# Fitting a Minibinder to a Four-Helix Bundle

A lone tyrosine was the only aromatic residue in the binding site, a helical surface otherwise made of aliphatic, polar and basic side chains. The target was a four-helix bundle protein from the Bacteroidota/Chlorobiota group, possibly one domain of it, and the binder was a 72-residue minibinder. Every complex was modelled, so structures and outcomes alike were computed rather than measured.

Target sequence: MDKYEMQKRLMNLVIAVIRLTKGFPISQESKVIAYQIIKSATSTAANYRAACRAKSARDFIAKMGIVEEEADETELWLELVKAINLAREEEVGPLLKEVSEIIAITVASIKTSRKTLR

Starting binder: MKERLKELLKNNSVALGYAEVVKFVFENADESDQEVAAQMLFAYIAYVAKKTGLFTIAEAKEKTDIYVDSLR

Structure prediction before any mutation:
Amino acid sequence: MDKYEMQKRLMNLVIAVIRLTKGFPISQESKVIAYQIIKSATSTAANYRAACRAKSARDFIAKMGIVEEEADETELWLELVKAINLAREEEVGPLLKEVSEIIAITVASIKTSRKTLR
Amino acid sequence: MKERLKELLKNNSVALGYAEVVKFVFENADESDQEVAAQMLFAYIAYVAKKTGLFTIAEAKEKTDIYVDSLR
């Protein structure tokens, strides 16, 4: 995966998450979850861009650790969206798959970068 | 003195990342999506203001609004 392709996937994830939350029923739990998921998805995308500007393997690993944490949180909120039926399976399922792939890529990138520190 | 978001972005790579995300949303999504993204940028710049003490929350709002207006 080249870094520009990953940057674009994350930008599209942000838009997709915003669009998903617009379909939520009007309720307090919808507002809370919408804010949290948009926040974590945006943070994932922003921190990945910062990681791409890293000046060392240590800096890259630190920034990618944040990307992993925020992507994991995004996955958690999507699982909750599904569990309490805030959106339909056909809407949330593809986003869960995309976030799962993003997490796997992030973990692999961290492992690769750690090898350069030994 | 007029301090634009650009000066913060020189020294904060994550803040630059948020600005880039917002720009992408402005280029690729409708107005209601754009306003949500702008709120996320403001939230992060406000966090930077609180963490560093270098400017106020009111200044974070001003910096964000100037940047967001430039995207329109």
């Amino acid at each position: 995966m080249d870094k520009y392709e990953m940057q674009k996937r994350l930008m599209n994830l942000v838009i997709a998450v915003i669009r998903l939350t617009k379909g939520f029923p009007i309720s307090q739990e919808s507002k809370v979850i919408a804010y949290q998921i948009i926040k974590s998805a945006t943070s994932t995308a922003a921190n990945y861009r910062a990681a791409c500007r890293a000046k060392s393997a240590r800096d890259f690993i630190a920034k990618m650790g944040i990307v992993e944490e925020e992507a994991d949180e995004t996955e958690l909120w999507l699982e909750l969206v599904k569990a309490i039926n805030l959106a339909r399976e056909e809407e949330v399922g593809p986003l869960l798959k995309e976030v799962s792939e993003i997490i796997a890529i992030t973990v692999a990138s961290i492992k690769t970068s750690r090898k350069t520190l030994r | 003195m007029k301090e634009r978001l650009k000066e913060l972005l020189k020294n904060n790579s994550v803040a630059l990342g948020y600005a880039e995300v917002v720009k992408f949303v402005f280029e690729n999504a409708d107005e209601s999506d754009q306003e949500v993204a702008a709120q996320m940028l403001f939230a992060y710049i406000a966090y930077v203001a609180k963490k560093t003490g270098l400017f106020t929350i009111a200044e974070a709002k001003e910096k964000t609004d100037i940047y967001v207006d430039s995207l329109r």

Each trial mutated the incumbent, the best design so far, and was compared with it.

## Trial 1: Y18V

The Y18V variant was predicted to lose much of its affinity. On binder helix 2, Y18 had lain across target T42, S43 and A46, whereas valine reached only A46. Binder M40 also lost contact with T42. The short side chain probably left uncovered a patch that the broad ring had filled.

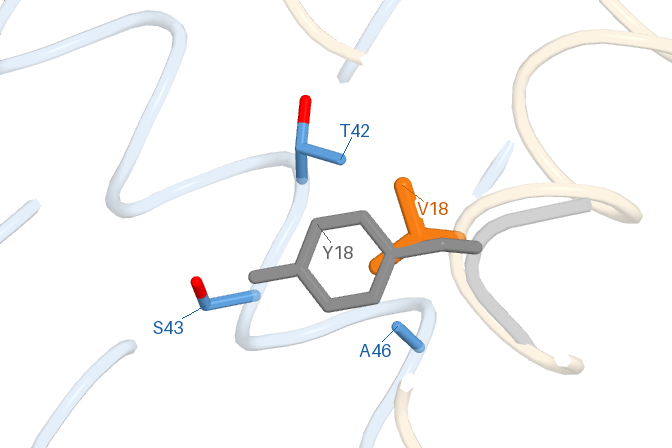
Y18V beside target T42, S43 and A46, with the old side chain gray, the new one orange and target residues blue. Only one of the repeated predictions is pictured each time, with dashes for its possible hydrogen bonds; a bond that most other predictions lack is treated as absent in the text.

## Trial 2: S13P and L16A

S13P and L16A, in binder helix 2, likely made a far poorer binder. Proline kept serine's contact with target A50 but lost its hydrogen bonds to target R53, and alanine only grazed R53, where leucine had packed. Proline lacks a backbone NH and may have strained the helix, but neither mutation was tested alone.

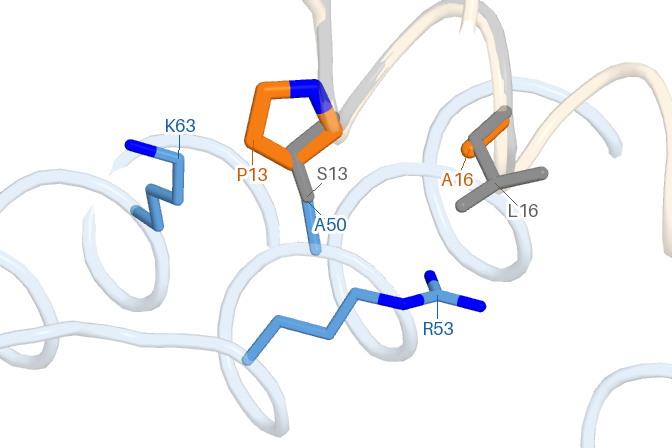
S13P and L16A with target A50, R53 and K63.

## Trial 3: Y18R and V25I

The Y18R/V25I mutant looked like a step backward in the model. Arginine hydrogen-bonded to target S43 and touched A46 but left T42. Farther along helix 2, isoleucine packed against target V14 and I18, improving on valine's marginal contacts, while binder S13 lost its hydrogen bonds to R53. A flexible, charged chain may have replaced the ring poorly, although the pairing obscured the cause.

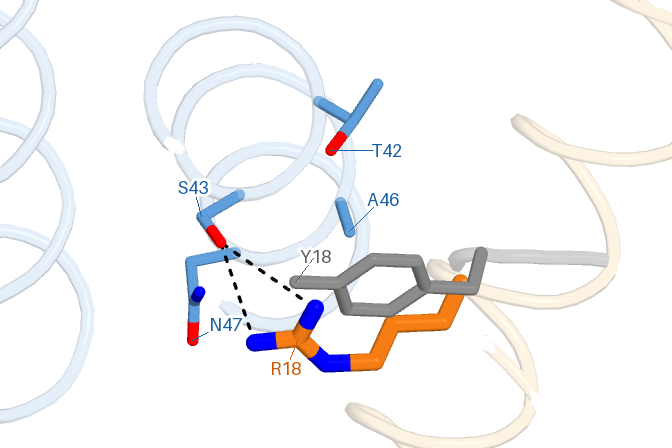
Y18R with target T42, S43, A46 and N47.

## Trial 4: A43E

With A43E introduced, the predicted verdict was improvement. Alanine on binder helix 3 had scarcely reached target Y35, but glutamate lay against it and formed a hydrogen bond. A longer chain with an acceptor at its tip plausibly suited the tyrosine. The gain came although binder S13 lost its hydrogen bonds to R53 and binder A29 left target I15. This design became the incumbent.

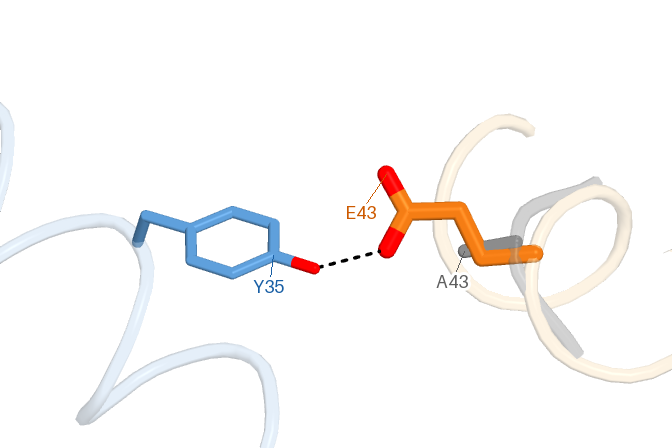
A43E beside target Y35.

## Trial 5: F24Y and D33E

The F24Y and D33E changes together helped predicted binding. On helix 2, tyrosine preserved phenylalanine's packing against target M11 and I15, adding contact and a hydrogen bond with N12. On helix 3, the longer glutamate kept aspartate's salt bridges to target R19 and K22 and also packed against K22. Either extension could have contributed, and both were carried forward.

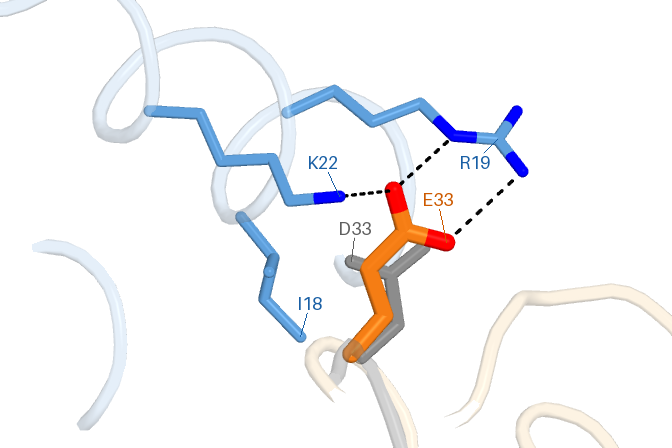
D33E with target I18, R19 and K22.

## Trial 6: E20D and V22A

The E20D/V22A variant was expected to keep roughly the incumbent's affinity. Both positions lay on helix 2. Aspartate retained glutamate's salt bridges to target R49 and R53, and position 22 had no persistent target contact before or after. Either acid apparently could reach the arginines. Neither mutation was kept.

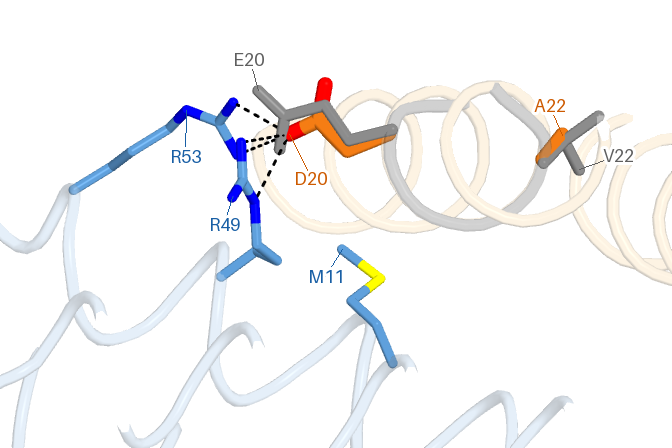
E20D and V22A with target M11, R49 and R53.

## Trial 7: L54E

L54E in the binder was likely on par with the incumbent. Neither leucine nor glutamate at this loop position made lasting contact with the target, which probably explained the indifference. Leucine stayed.

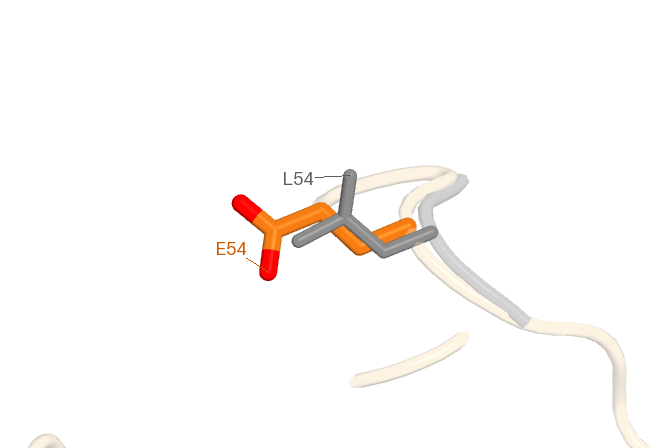
L54E, with no target residue near enough to be drawn.

## Trial 8: A29G

The A29G mutant looked like a wash in the prediction. In the loop between binder helices 2 and 3, alanine had rested on target I15, while glycine merely brushed R19. The methyl contact seemed dispensable, but alanine was retained.

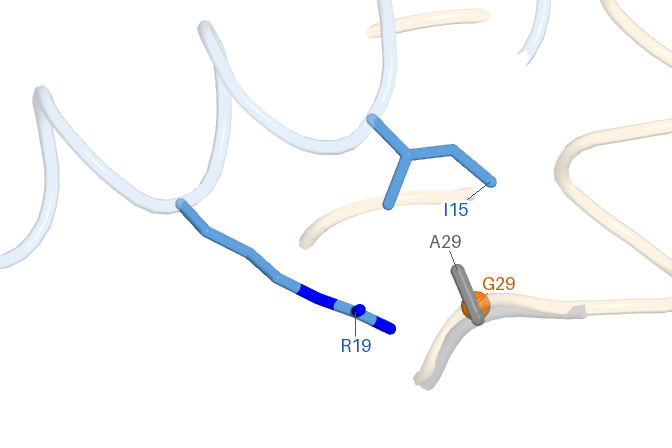
A29G with target I15 and R19.

## Trial 9: E33Y and E43N

With E33Y and E43N introduced on helix 3, the computed verdict was essentially no change. Tyrosine gave up the salt bridges to target R19 and K22 but spread over I15, I18, R19 and K22. Asparagine kept the hydrogen bond to target Y35 without glutamate's packing. Added nonpolar contact may have offset the lost charge pairs. The incumbent stood.

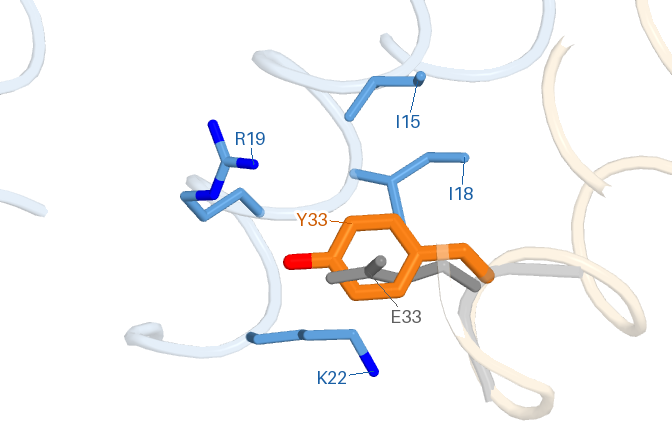
E33Y with target I15, I18, R19 and K22.

## Trial 10: S13R

The S13R change was about neutral for predicted binding. Serine had touched only target A50. Arginine added packing on R53, a hydrogen bond to its backbone and a salt bridge with target D59, but approached the like-charged target K63. Attraction and repulsion may have cancelled, and serine remained.

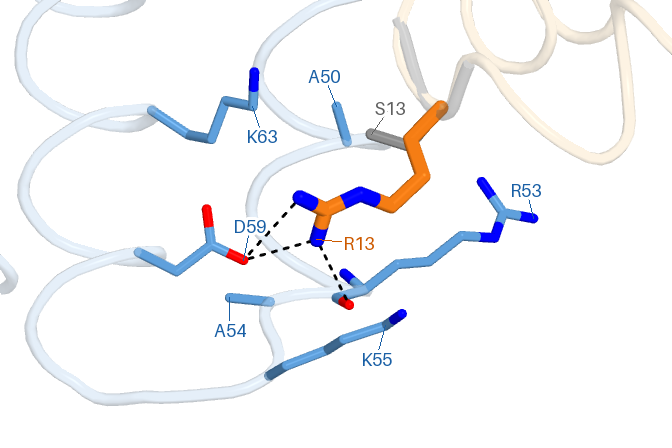
S13R with target A50, R53, D59 and K63.

## Trial 11: A29M

The A29M variant was predicted to hold its affinity. Methionine extended the loop's contact from target I15 to I18 and R19. However, binder D30 lost its salt bridge to target K22, and binder Y24 and E33 lost some packing. The flexible chain seemed to trade one set of contacts for another, and was not adopted.

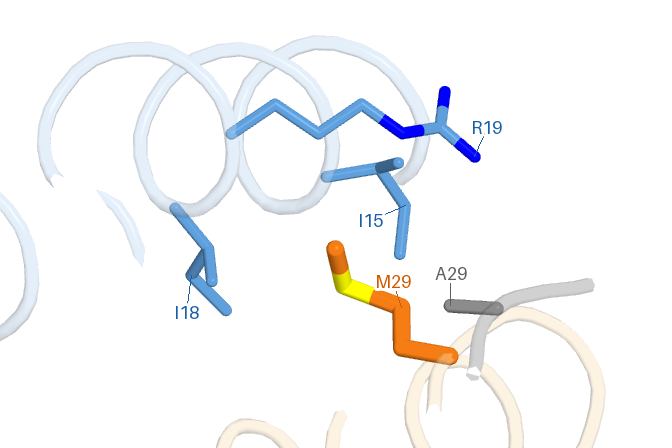
A29M with target I15, I18 and R19.

## Trial 12: E20Q and Y24W

E20Q and Y24W on helix 2 likely left the binder level with the incumbent. Glutamine replaced the salt bridges to target R49 and R53 with hydrogen bonds. Tryptophan kept tyrosine's contacts, including the hydrogen bond to target N12, and also reached K8. Each substitute appeared to do its predecessor's job, and neither was kept.

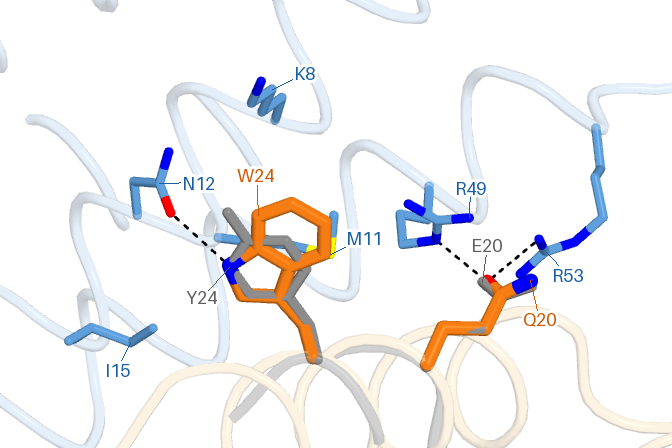
Y24W and E20Q with target K8, M11, N12, I15, R49 and R53.

## Trial 13: Y24S and E43R

The Y24S/E43R mutant looked like a large step backward in the model. The complex could not be placed reliably, so its new contacts were unknown. Serine removed the ring that had covered target M11, N12 and I15, while arginine reversed the charge facing target Y35. Either could have been responsible, and both were discarded.

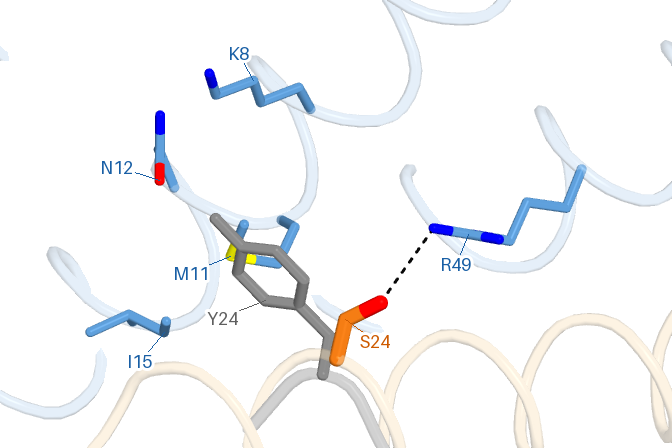
Y24S with target K8, M11, N12 and I15.

## Trial 14: L16M and E33V

With L16M and E33V introduced, the predicted verdict was little change. Methionine on helix 2 barely reached target R53, where leucine had packed. Valine on helix 3 contacted target I15 and I18 but abandoned R19 and K22, and binder D30 and S32 also lost their bonds to K22. Hydrophobic contact again seemed able to replace that polar network. The incumbent was retained.

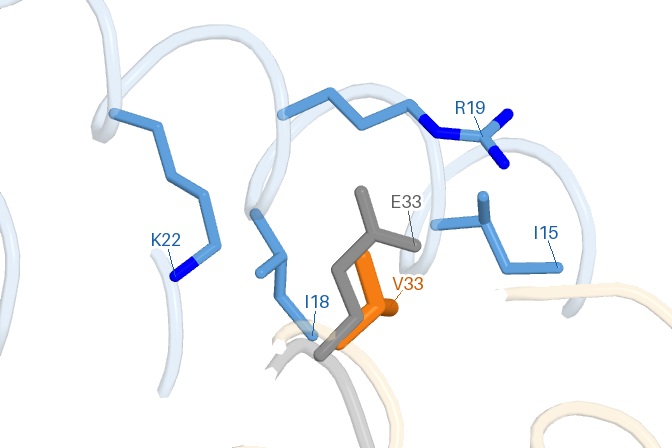
E33V with target I15, I18, R19 and K22.

## Trial 15: E20R

The E20R change was roughly neutral for computed binding. Arginine still packed against target R49, but the salt bridges to R49 and R53 gave way to a close approach of like charges. The contacts did not explain this tolerance, though solvent may have screened the charges. Glutamate stayed.

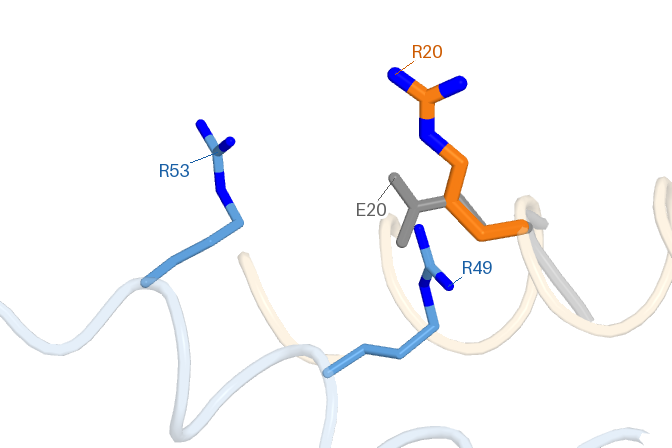
E20R with target R49 and R53.

## Trial 16: A29F

The A29F variant was predicted to suffer a large loss of affinity. Phenylalanine touched target I18, R19 and K22 as well as alanine's partner I15. Binder D30 lost its salt bridge and Y24 its packing on target N12, but the tolerated methionine had caused those losses too. Binder V14 additionally left target N47. Perhaps a rigid ring could not settle where a flexible chain had, although the contacts alone did not account for so large a drop.

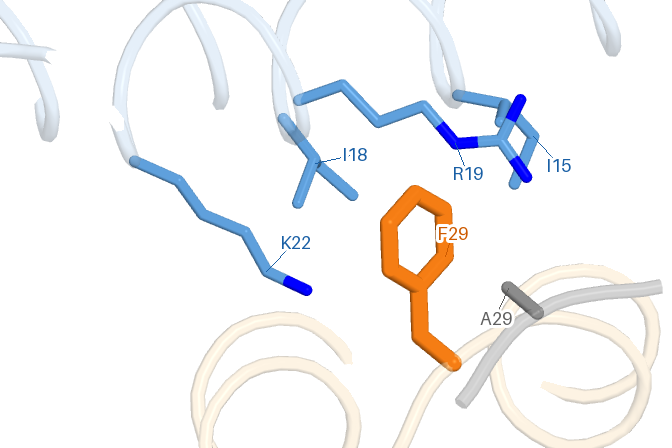
A29F with target I15, I18, R19 and K22.

## Trial 17: E20D and K63M

E20D and K63M together likely made a better binder. Aspartate kept the salt bridges to target R49 and R53, while binder position 63, on helix 4, had no consistent target contact as lysine or methionine. Binder V14 gained contact with target K63, and V21 with target A46, but both gains had accompanied the neutral result in trial 6. That comparison hinted at an indirect effect of K63M, which was never isolated. Both mutations entered the incumbent.

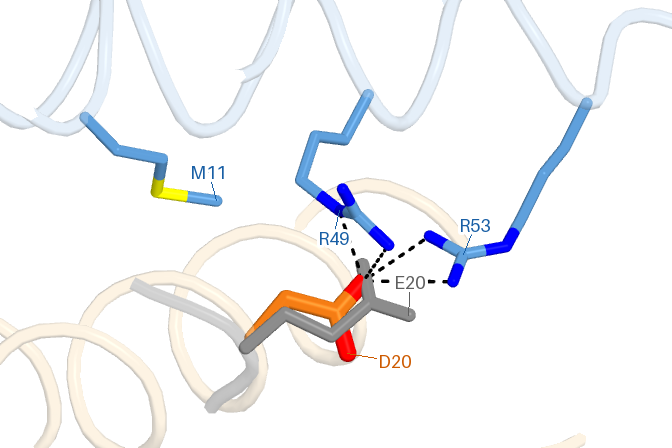
E20D with target M11, R49 and R53.

## Trial 18: S13E and D30A

The S13E/D30A mutant looked like a wash in the prediction. Glutamate added packing on target R53 and a salt bridge with target K63, but sat near the acidic target D59, mirroring arginine's conflict in trial 10. Alanine in the loop removed the D30 salt bridge to target K22. Gains and losses may have balanced, and the incumbent stood.

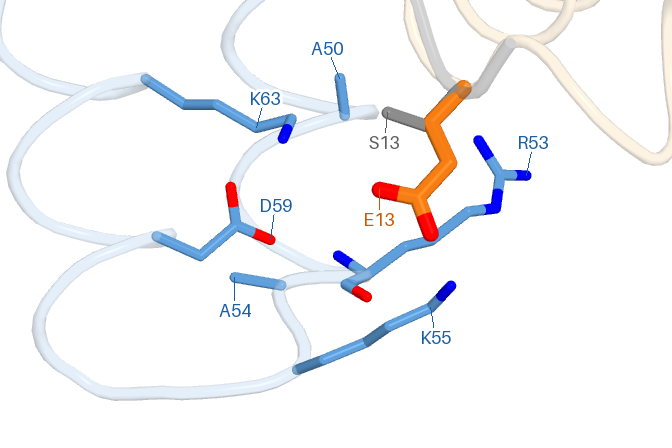
S13E with target A50, R53, D59 and K63.

## What the target wanted

The best design came from trial 17 and carried E20D, F24Y, D33E, A43E and K63M. It was predicted to bind far better than the start, with a confidently modelled interface.

Final binder: MKERLKELLKNNSVALGYADVVKYVFENADESEQEVAAQMLFEYIAYVAKKTGLFTIAEAKEMTDIYVDSLR

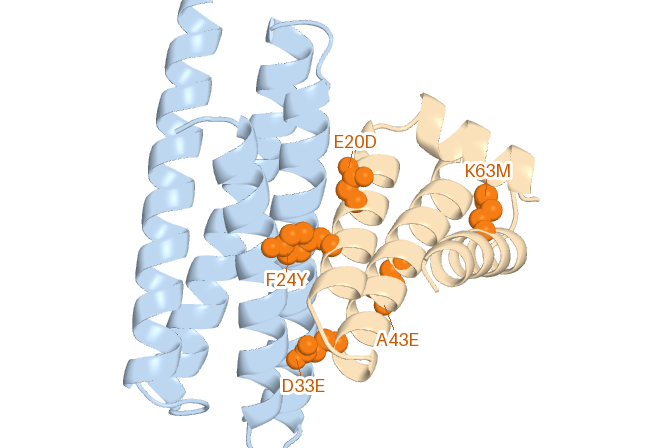
The final complex, with the target pale blue, the binder pale orange and side chains that differ from the start as orange spheres.

The predictions favored aromatic residues on binder helix 2: tyrosine at 18, across target T42, S43 and A46, and tyrosine or tryptophan at 24, over target M11, N12 and I15. At binder position 43 they favored a hydrogen-bond partner for target Y35, with glutamate giving the one gain traceable to a single mutation. Binder V14, V21, V36 and M40 supplied further nonpolar packing but were never varied.

Acids at binder positions 20, 30 and 33 paired with the target's arginines and lysine, yet appeared replaceable, and position 13 accepted either charge. The predictions disfavored valine at 18 and phenylalanine at 29, where small or flexible residues fitted. They also disfavored the pairs S13P/L16A, Y18R/V25I and Y24S/E43R, without showing which member of each did the harm.